Recognition of a Kurthia XRE family regulator by a helical minibinder

A tryptophan, set between a valine and a second tryptophan where a helix gives way to a strand, is the most distinctive residue of this binding site. The target is an XRE family transcriptional regulator from Kurthia, or possibly one domain of it, and the binder is a 72-residue miniprotein that meets it with two helices.

Target sequence: MNREEIIQIVSEKIKLIRTENSYTQDQMADIVGISKKTLVQIEKQRIACGWNVAVTICALFRDSTILQNVMGGDPLEVIELTAHDCITRPMKTTPNTNVWWKTLEETTAYRLQQNLLSHHYRIVDTEGFRIFTSFDEPLTRDHYAKIQ

Starting binder sequence: DEEEEEEEEARSIMKQFKRMLKKFEEVMKEASPDQQKQIREKFQKQGKLFKRAMKEDAEDEEDDEEEEEEEQ

In silico complex, binder last:
Amino acid sequence: MNREEIIQIVSEKIKLIRTENSYTQDQMADIVGISKKTLVQIEKQRIACGWNVAVTICALFRDSTILQNVMGGDPLEVIELTAHDCITRPMKTTPNTNVWWKTLEETTAYRLQQNLLSHHYRIVDTEGFRIFTSFDEPLTRDHYAKIQ
Amino acid sequence: DEEEEEEEEARSIMKQFKRMLKKFEEVMKEASPDQQKQIREKFQKQGKLFKRAMKEDAEDEEDDEEEEEEEQ
Repeated sequence: MNREEIIQIVSEKIKLIRTENSYTQDQMADIVGISKKTLVQIEKQRIACGWNVAVTICALFRDSTILQNVMGGDPLEVIELTAHDCITRPMKTTPNTNVWWKTLEETTAYRLQQNLLSHHYRIVDTEGFRIFTSFDEPLTRDHYAKIQ
Repeated sequence: DEEEEEEEEARSIMKQFKRMLKKFEEVMKEASPDQQKQIREKFQKQGKLFKRAMKEDAEDEEDDEEEEEEEQ
């Protein structure tokens, strides 16, 4: 999943995200930092949102079920991986987000998984922490082999 | 002209719904039975939200037409 795909996703879903939160177009435009006219044009699919708007929506509406159901649980993880080759900081996984992950390989210490929606990869440990994630399969598999 | 525009907007909403259903079917094929139950619940909630958004779309469409005329 790349920047263009994310812009398309957010542009298509912005009305559903607003409806999910019961915001008016005036309220949503103010929250996102765009004009009401621009928001209306995006919701009618006359224009795509900008990258800055897509990132803002993923950040401010991180818990949106609309976004989670298209990006595989954590929209900010997906956004971050468009800018960086990987994320190595540990983060505790949750049952709500784990539903989106398919196990590809498993050892006694680690599991290598792929996201069912975004298709990016991660490594989780036995304590339930994601310790590495990337869109780059060779990079992830090299790391997986190294930490054994 | 207006009739074509309304038909295109209706088709766009239906196209999004069909994409959601297709994505749901694809994900369910790869999901385990426990995952399938949780994923089905998440998509059912999204379906209800789709219905609300379609109702608001009709209301927003009226407001947008009024604003466009005023700006001219």

All structures and outcomes here are computed rather than measured, and real binding may differ. Each candidate carries substitutions in the binder and is compared with the template, the best design up to that point.

1. The first candidate combines Q35L and Q38F in the binder's second helix. Gln35 hydrogen-bonds to the backbone of target Val99 and Trp101, and both glutamines rest against Val99. The variant is predicted to associate with the target far less readily than the template. No reliable bound arrangement emerges, so the new side chains cannot be assigned contacts. Leucine cannot make the glutamine's hydrogen bonds, which is a plausible cause, although the bulk of phenylalanine may also matter. The template stands.

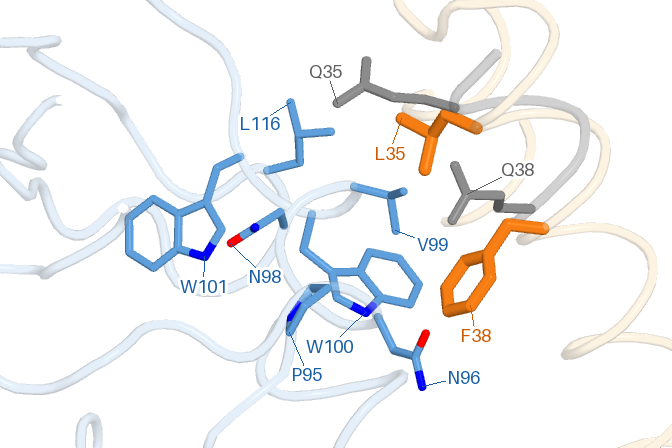
Q35L and Q38F beside target Val99, Trp100 and Trp101, with old side chains in gray, new ones in orange and target residues in blue. Only one of the repeated predictions is pictured each time, with dashes for its possible hydrogen bonds; only those that persist from model to model count as bonds in the text.

2. D57Q and E67Q each neutralize an acid in the second helix. Asp57 lies against target Lys15, while Glu67 has no consistent partner. The variant's affinity is estimated to be close to that of the template. Gln57 still meets Lys15, and Gln67 reaches target Lys36. Neither negative charge appears necessary, and neither substitution is kept.

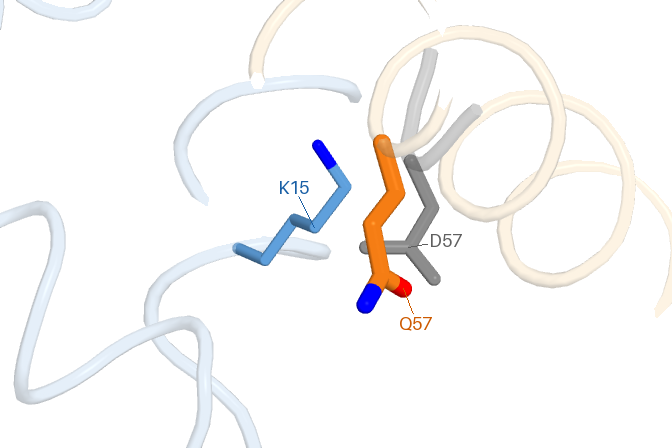
D57Q next to target Lys15.

3. Q16H alters a first-helix glutamine that only grazes target Glu12, Lys13, Leu16 and Gln45, and E56S shortens a second-helix glutamate that leans on target Thr19. Binding after these substitutions is predicted to be about the same. His16 settles against Glu12, whereas Ser56 has no lasting contact. The gain and loss may cancel, or both may be minor. The template is unchanged.

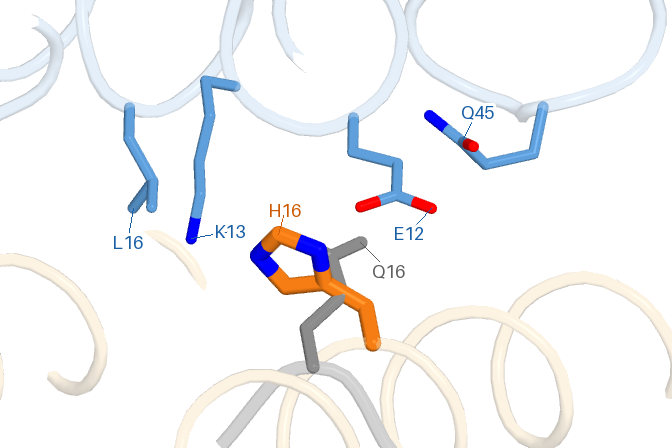
Q16H among target Glu12, Lys13, Leu16 and Gln45.

4. S12G removes a first-helix side chain that brushes target Gln45, and E68V replaces a glutamate near the binder's C-terminus that has no regular partner. The variant is expected to keep roughly the template's affinity. Neither new residue engages the target, and binder Leu49 loses its contact with target Thr19. The replaced side chains seem to contribute little in this template, which is retained.

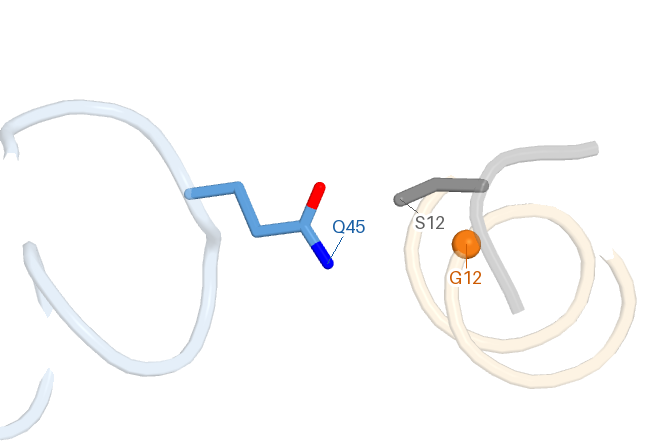
S12G near target Gln45.

5. The next candidate pairs R19L with K42E. Arg19, in the first helix, forms a salt bridge with target Glu12. Lys42, in the second, lies across target Val99 and Trp100 and hydrogen-bonds to Asn96 and, through its own backbone, to Asn69. The variant is modelled as associating less readily than the template and is set aside. Leu19 has no stable contact, and Glu42 holds only a hydrogen bond to Asn69. Binder Phe43 also leaves Trp100, and binder Gln46 loses its bond to Asn69. Lysine's long hydrocarbon stem and terminal amine suit a mixed nonpolar and polar surface, so their loss may be responsible, but the two substitutions are not separated here.

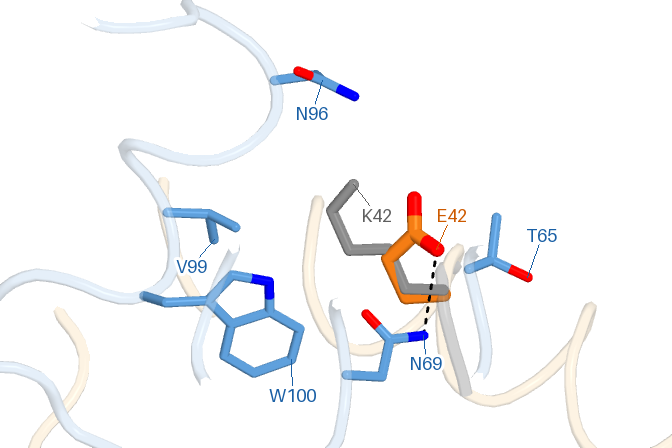
K42E with target Asn69, Asn96, Val99 and Trp100.

6. E9V and L49V place a valine in each helix. Glu9 barely reaches target Lys44, while Leu49 sits against target Thr19, Glu20 and Ile66. The variant's affinity is estimated to be higher than that of the template. Val9 makes no persistent contact, but Val49 preserves the leucine's partners and adds target Leu16. A compact, branched side chain may let the second helix seat more closely on this patch, though an indirect contribution from E9V cannot be excluded. Both substitutions are carried forward in the new template.

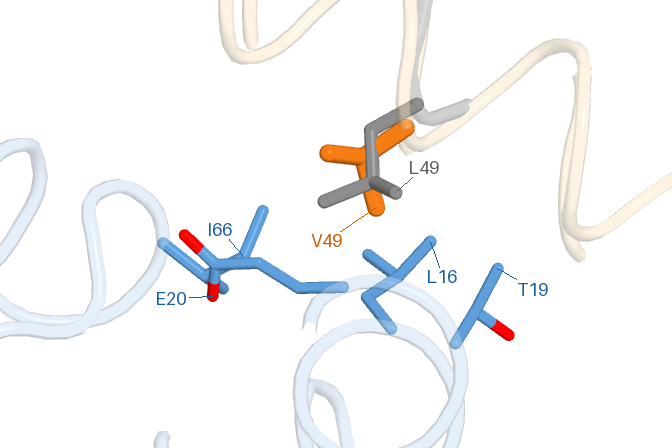
L49V against target Leu16, Thr19, Glu20 and Ile66.

7. K23E reverses the charge of a first-helix residue that rests on target Leu117, and Q38V shortens the glutamine beside target Val99. Predicted binding after the pair is essentially the same. Glu23 gives up Leu117 and merely skims target Val70, Val38 stays on Val99, and binder Glu5 gains a salt bridge to target Lys44. The Leu117 contact appears dispensable, and position 38 evidently does not need an amide. Neither change is adopted.

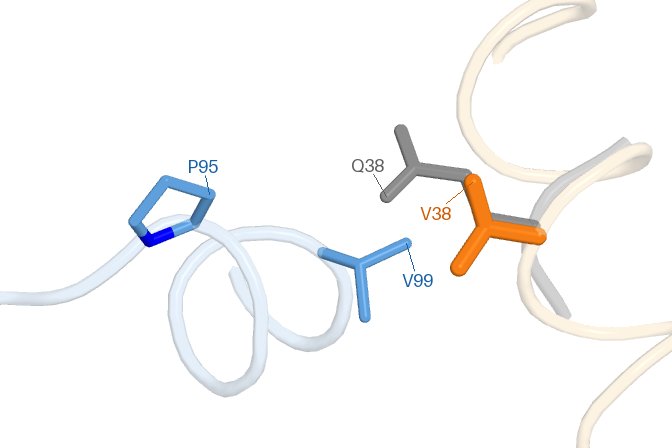
Q38V beside target Pro95 and Val99.

8. Q38A trims the same glutamine further and is accompanied by R52I. Arg52, in the second helix, lies along target Thr19 and hydrogen-bonds to its backbone and to target Ser22. In the prediction, the variant keeps its affinity. Ala38 still touches Val99, and Ile52 remains on Thr19 without the hydrogen bonds. Simple nonpolar contact may suffice at both positions, perhaps because water competes well for hydrogen bonds at a loop such as the one holding Ser22. The template stays.

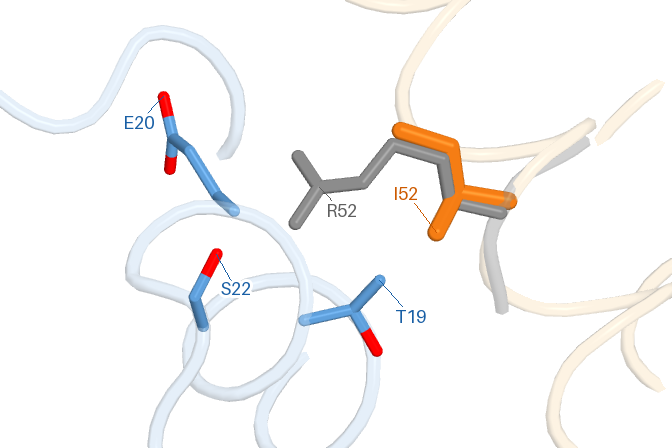
R52I near target Thr19, Glu20 and Ser22.

9. I39E and E61V exchange nonpolar and acidic character at two places in the second helix. Ile39 covers target Val99 and Trp100, whereas Glu61 has no steady partner. The variant is predicted to associate far less readily than the template and is dropped. Glu39 only grazes target Asn96 and Val99, and Val61 scarcely meets target Lys44. Binder Gln46 picks up target Thr65, but binder Val27 leaves target Leu116, binder Glu30 loses a salt bridge to target Lys102, and binder Gln35 loses its bond to the Val99 backbone. The likely cause is the carboxylate at 39, which would be costly to strip of water against a nonpolar surface.

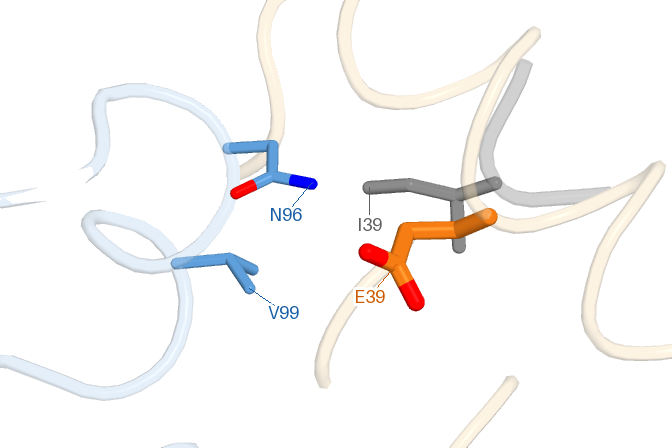
I39E near target Asn96 and Val99, with the old binder laid onto the new pose.

10. Q35W puts an indole in place of the amide that bonds to the backbone of target Val99 and Trp101. A53P replaces a second-helix alanine that touches target Thr19. The variant's affinity is estimated to be far lower than that of the template, which remains in place. The prediction settles on no dependable complex. Tryptophan, like leucine in candidate 1, cannot reproduce the glutamine's bonding, but proline also disrupts helices, so either substitution could account for the result.

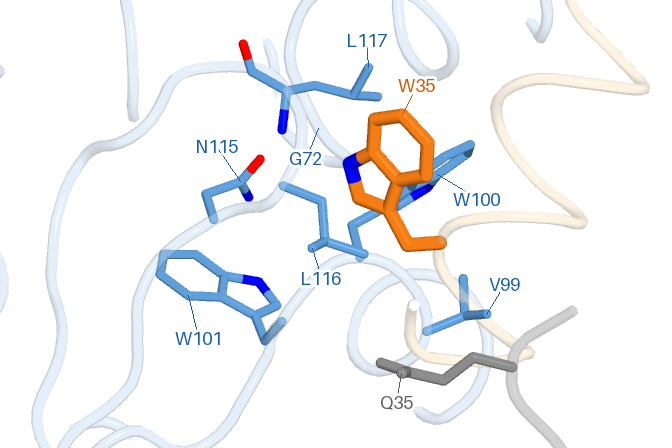
Q35W near target Val99, Trp100, Trp101 and Leu116, with the variant laid onto the earlier design's pose.

11. R19E reverses the charge that pairs with target Glu12. V49T introduces a hydroxyl into the side chain that meets target Leu16, Thr19, Glu20 and Ile66. Binding after these substitutions is computed to be about the same, and the template is kept. Glu19 now sits near the like charge of Glu12, while Thr49, nearly the same shape as valine, retains all the valine's partners. Shape thus seems to matter more than strict hydrophobicity at 49. The apparent tolerance at 19 also points to K42E as the likelier source of the loss in candidate 5.

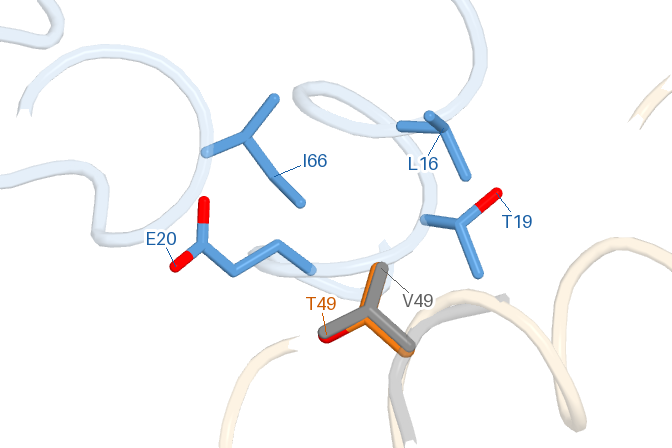
V49T against target Leu16, Thr19, Glu20 and Ile66.

12. E56S returns, now with E61K. In this template Glu56 only brushes target Lys15 and Thr19, and Glu61 has no fixed contact. The variant is expected to hold its affinity. Ser56 lightly touches target Lys15, Arg18 and Thr19, Lys61 finds no partner, and the salt bridge from binder Glu5 to target Lys44 appears again. Both positions seem peripheral, and neither substitution is carried forward.

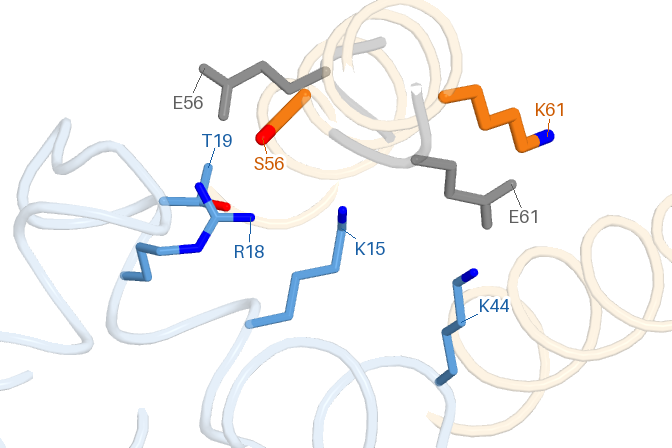
E56S and E61K with target Lys15, Arg18, Thr19 and Lys44.

13. R52I, which replaces the arginine bonded to target Thr19 and Ser22, is combined with D60E. Asp60, farther along the second helix, forms salt bridges with target Lys15 and Arg18, touches Gln25, and lies near the like charge of Glu43. The variant is predicted to associate about as readily as the template. Ile52 again rests on Thr19, Glu60 just reaches Gln25, and binder Glu5 pairs with target Lys44. The lost salt bridges may be worth little, or relief from repulsion and the new pairing may offset them. The template is unchanged.

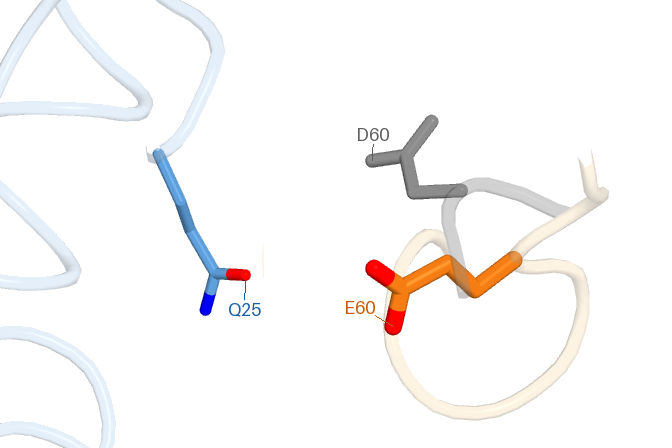
D60E near target Gln25, with the old binder laid onto the new pose.

14. I39F enlarges the side chain on target Val99 and Trp100. D64V replaces a second-helix aspartate that touches target Val40 and forms a salt bridge with Lys44. The variant's affinity is estimated to be lower than that of the template, and it is not kept. Phe39 holds Val99 and Trp100 and extends to target Leu116, while Val64 retains only Val40, and binder Glu5 pairs with Lys44. However, binder Lys42 loses Asn96 and Val99, and binder Phe43 loses Trp100. The larger ring may displace its neighbours, although the missing aspartate could share the blame.

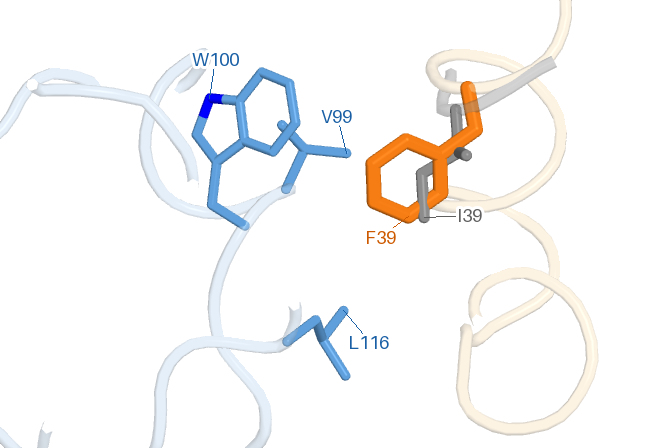
I39F against target Val99, Trp100 and Leu116.

15. Q46S and G47E alter adjacent residues in the second helix. Gln46 lies against target Ile66 and Asn69 and hydrogen-bonds to the latter; Gly47 has no regular contact. Binding after these substitutions is predicted to be stronger. Ser46 only skims target Thr65, Ile66 and Asn69, and Glu47 has no steady partner. Elsewhere, binder Phe50 gains target Ile66, binder Glu5 pairs with target Lys44, and binder Arg19 comes near the like charge of target Lys13. The new residues' own contacts do not explain the gain. Serine may make room for Phe50, and replacing glycine may steady the helix. Both substitutions pass into the new template.

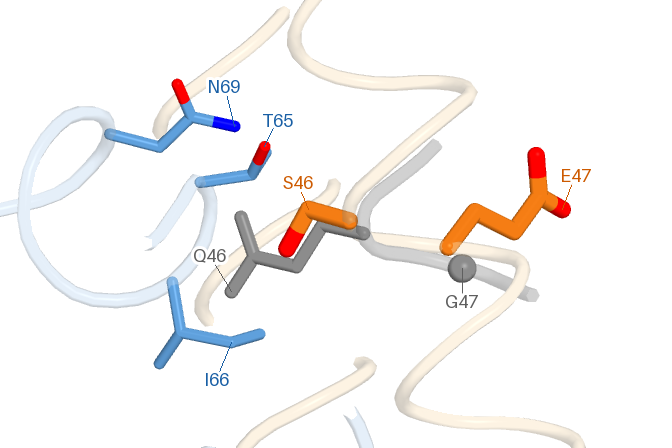
Q46S and G47E near target Thr65, Ile66 and Asn69.

16. F17Y adds a hydroxyl to a first-helix ring that has no consistent target contact, and Q38V again shortens the glutamine on target Val99. The variant's computed affinity stays about level. Tyr17 remains out of contact and Val38 keeps Val99, further evidence that a small nonpolar residue serves as well as glutamine at 38. The template is retained.

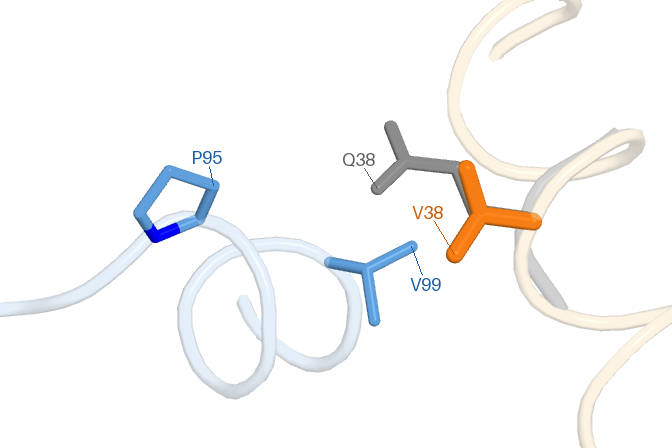
Q38V with target Pro95 and Val99.

17. F43W enlarges the second-helix ring that meets target Trp100. V49N puts an amide in place of the valine on target Leu16, Thr19, Glu20 and Ile66. The variant is modelled as associating far less readily than the template and is discarded. Trp43 has no stable contact, and Asn49 barely reaches Leu16. Binder Ser46 gains a hydrogen bond to target Asn69, but binder Gln16 loses those it makes in this template to target Glu12 and Lys13. The indole may be too large for its place, and asparagine is more polar than threonine and lacks its valine-like shape. With both nonpolar patches disturbed, the loss cannot be apportioned.

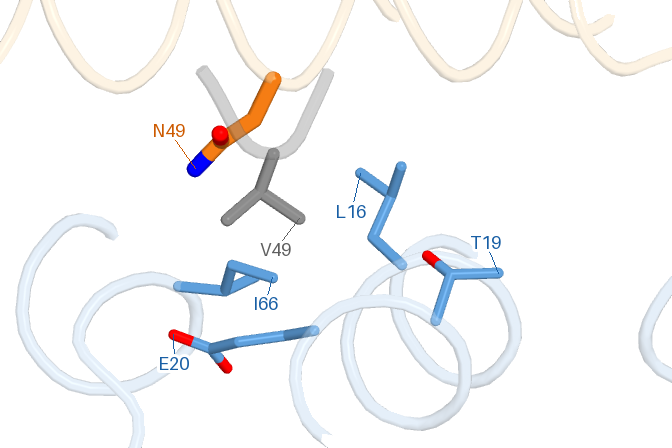
V49N near target Leu16, Thr19, Glu20 and Ile66.

18. K23N replaces the lysine on target Leu117, and E67V replaces a glutamate that now touches target Val40. The variant's affinity is estimated to be close to that of the template. Neither Asn23 nor Val67 maintains a contact. As in candidates 2 and 7, these outlying positions seem to tolerate change, and the template stands.

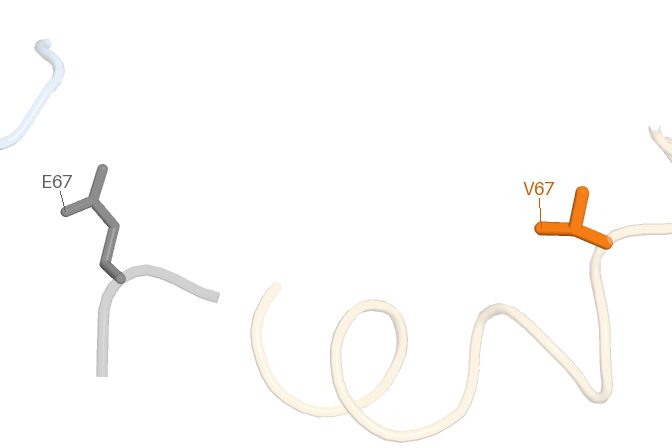
E67V, with the old binder laid onto the new pose and no target residue close enough to be drawn.

19. Q16L replaces the glutamine that now rests on target Glu12 and hydrogen-bonds to its backbone and to Lys13. F50R replaces the second-helix ring on target Leu16 and Ile66. Binding after these substitutions is expected to be weaker, so neither is kept. Binder Leu16 touches Glu12 without hydrogen bonds, and Arg50 keeps only target Leu16. The first helix also loosens: binder Glu5 and Val9 lose target Lys44, and binder Ser12 loses its hydrogen bond to target Gln45. A charge on the nonpolar patch and the loss of polar bonding at 16 are both plausible causes.

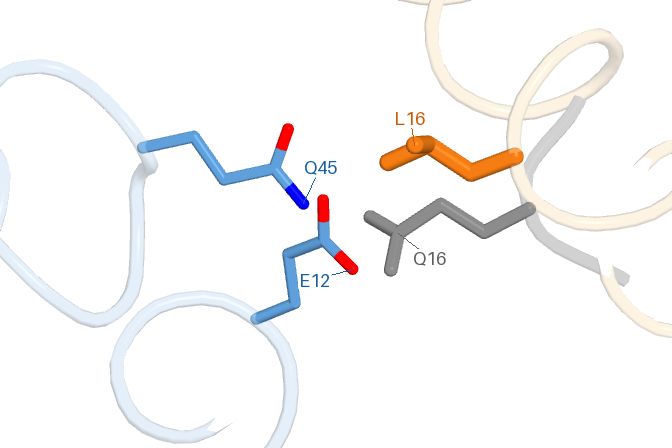
Q16L near target Glu12 and Gln45, with the old binder laid onto the new pose.

The best design overall is candidate 15, which carries E9V, Q46S, G47E and L49V. It is predicted to bind far better than the starting design, with a confidently modelled interface.

Final binder sequence: DEEEEEEEVARSIMKQFKRMLKKFEEVMKEASPDQQKQIREKFQKSEKVFKRAMKEDAEDEEDDEEEEEEEQ

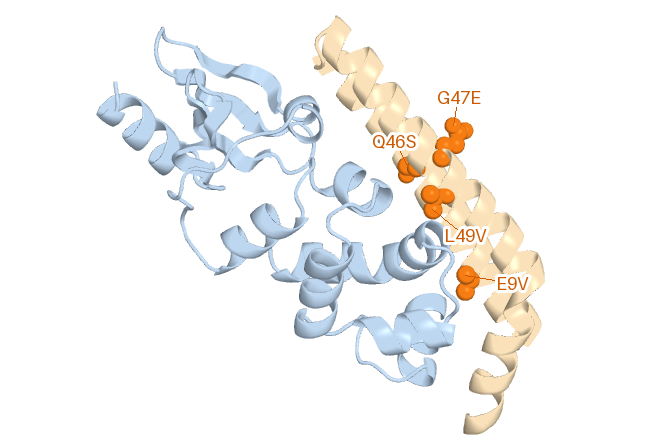
The whole final complex, with the target in pale blue, the binder in pale orange and the side chains that differ from the start as orange spheres.

The predictions favor a binder whose second helix covers two nonpolar patches, although substitutions made in pairs leave each individual assignment an inference. At target Val99 and Trp100, they favor a glutamine at binder position 35 to bond with the target backbone, isoleucine at 39, lysine at 42 and phenylalanine at 43. At target Leu16, Thr19 and Ile66, they favor a small branched residue at 49, either valine or threonine, and phenylalanine at 50, with serine at 46 and glutamate rather than glycine at 47. In the first helix, a hydrogen-bonding residue at 16 appears to suit target Glu12 and Lys13.

Binder positions 19, 23, 52, 56, 57, 60 and 67 accept varied chemistry with little predicted effect, even at the cost of a salt bridge or hydrogen bond, and 38 accepts alanine or valine. The changes to avoid, on these predictions, are loss of the amide at 35, acids at 39 or 42, greater bulk at 39 or 43, asparagine at 49, arginine at 50, and proline within the second helix.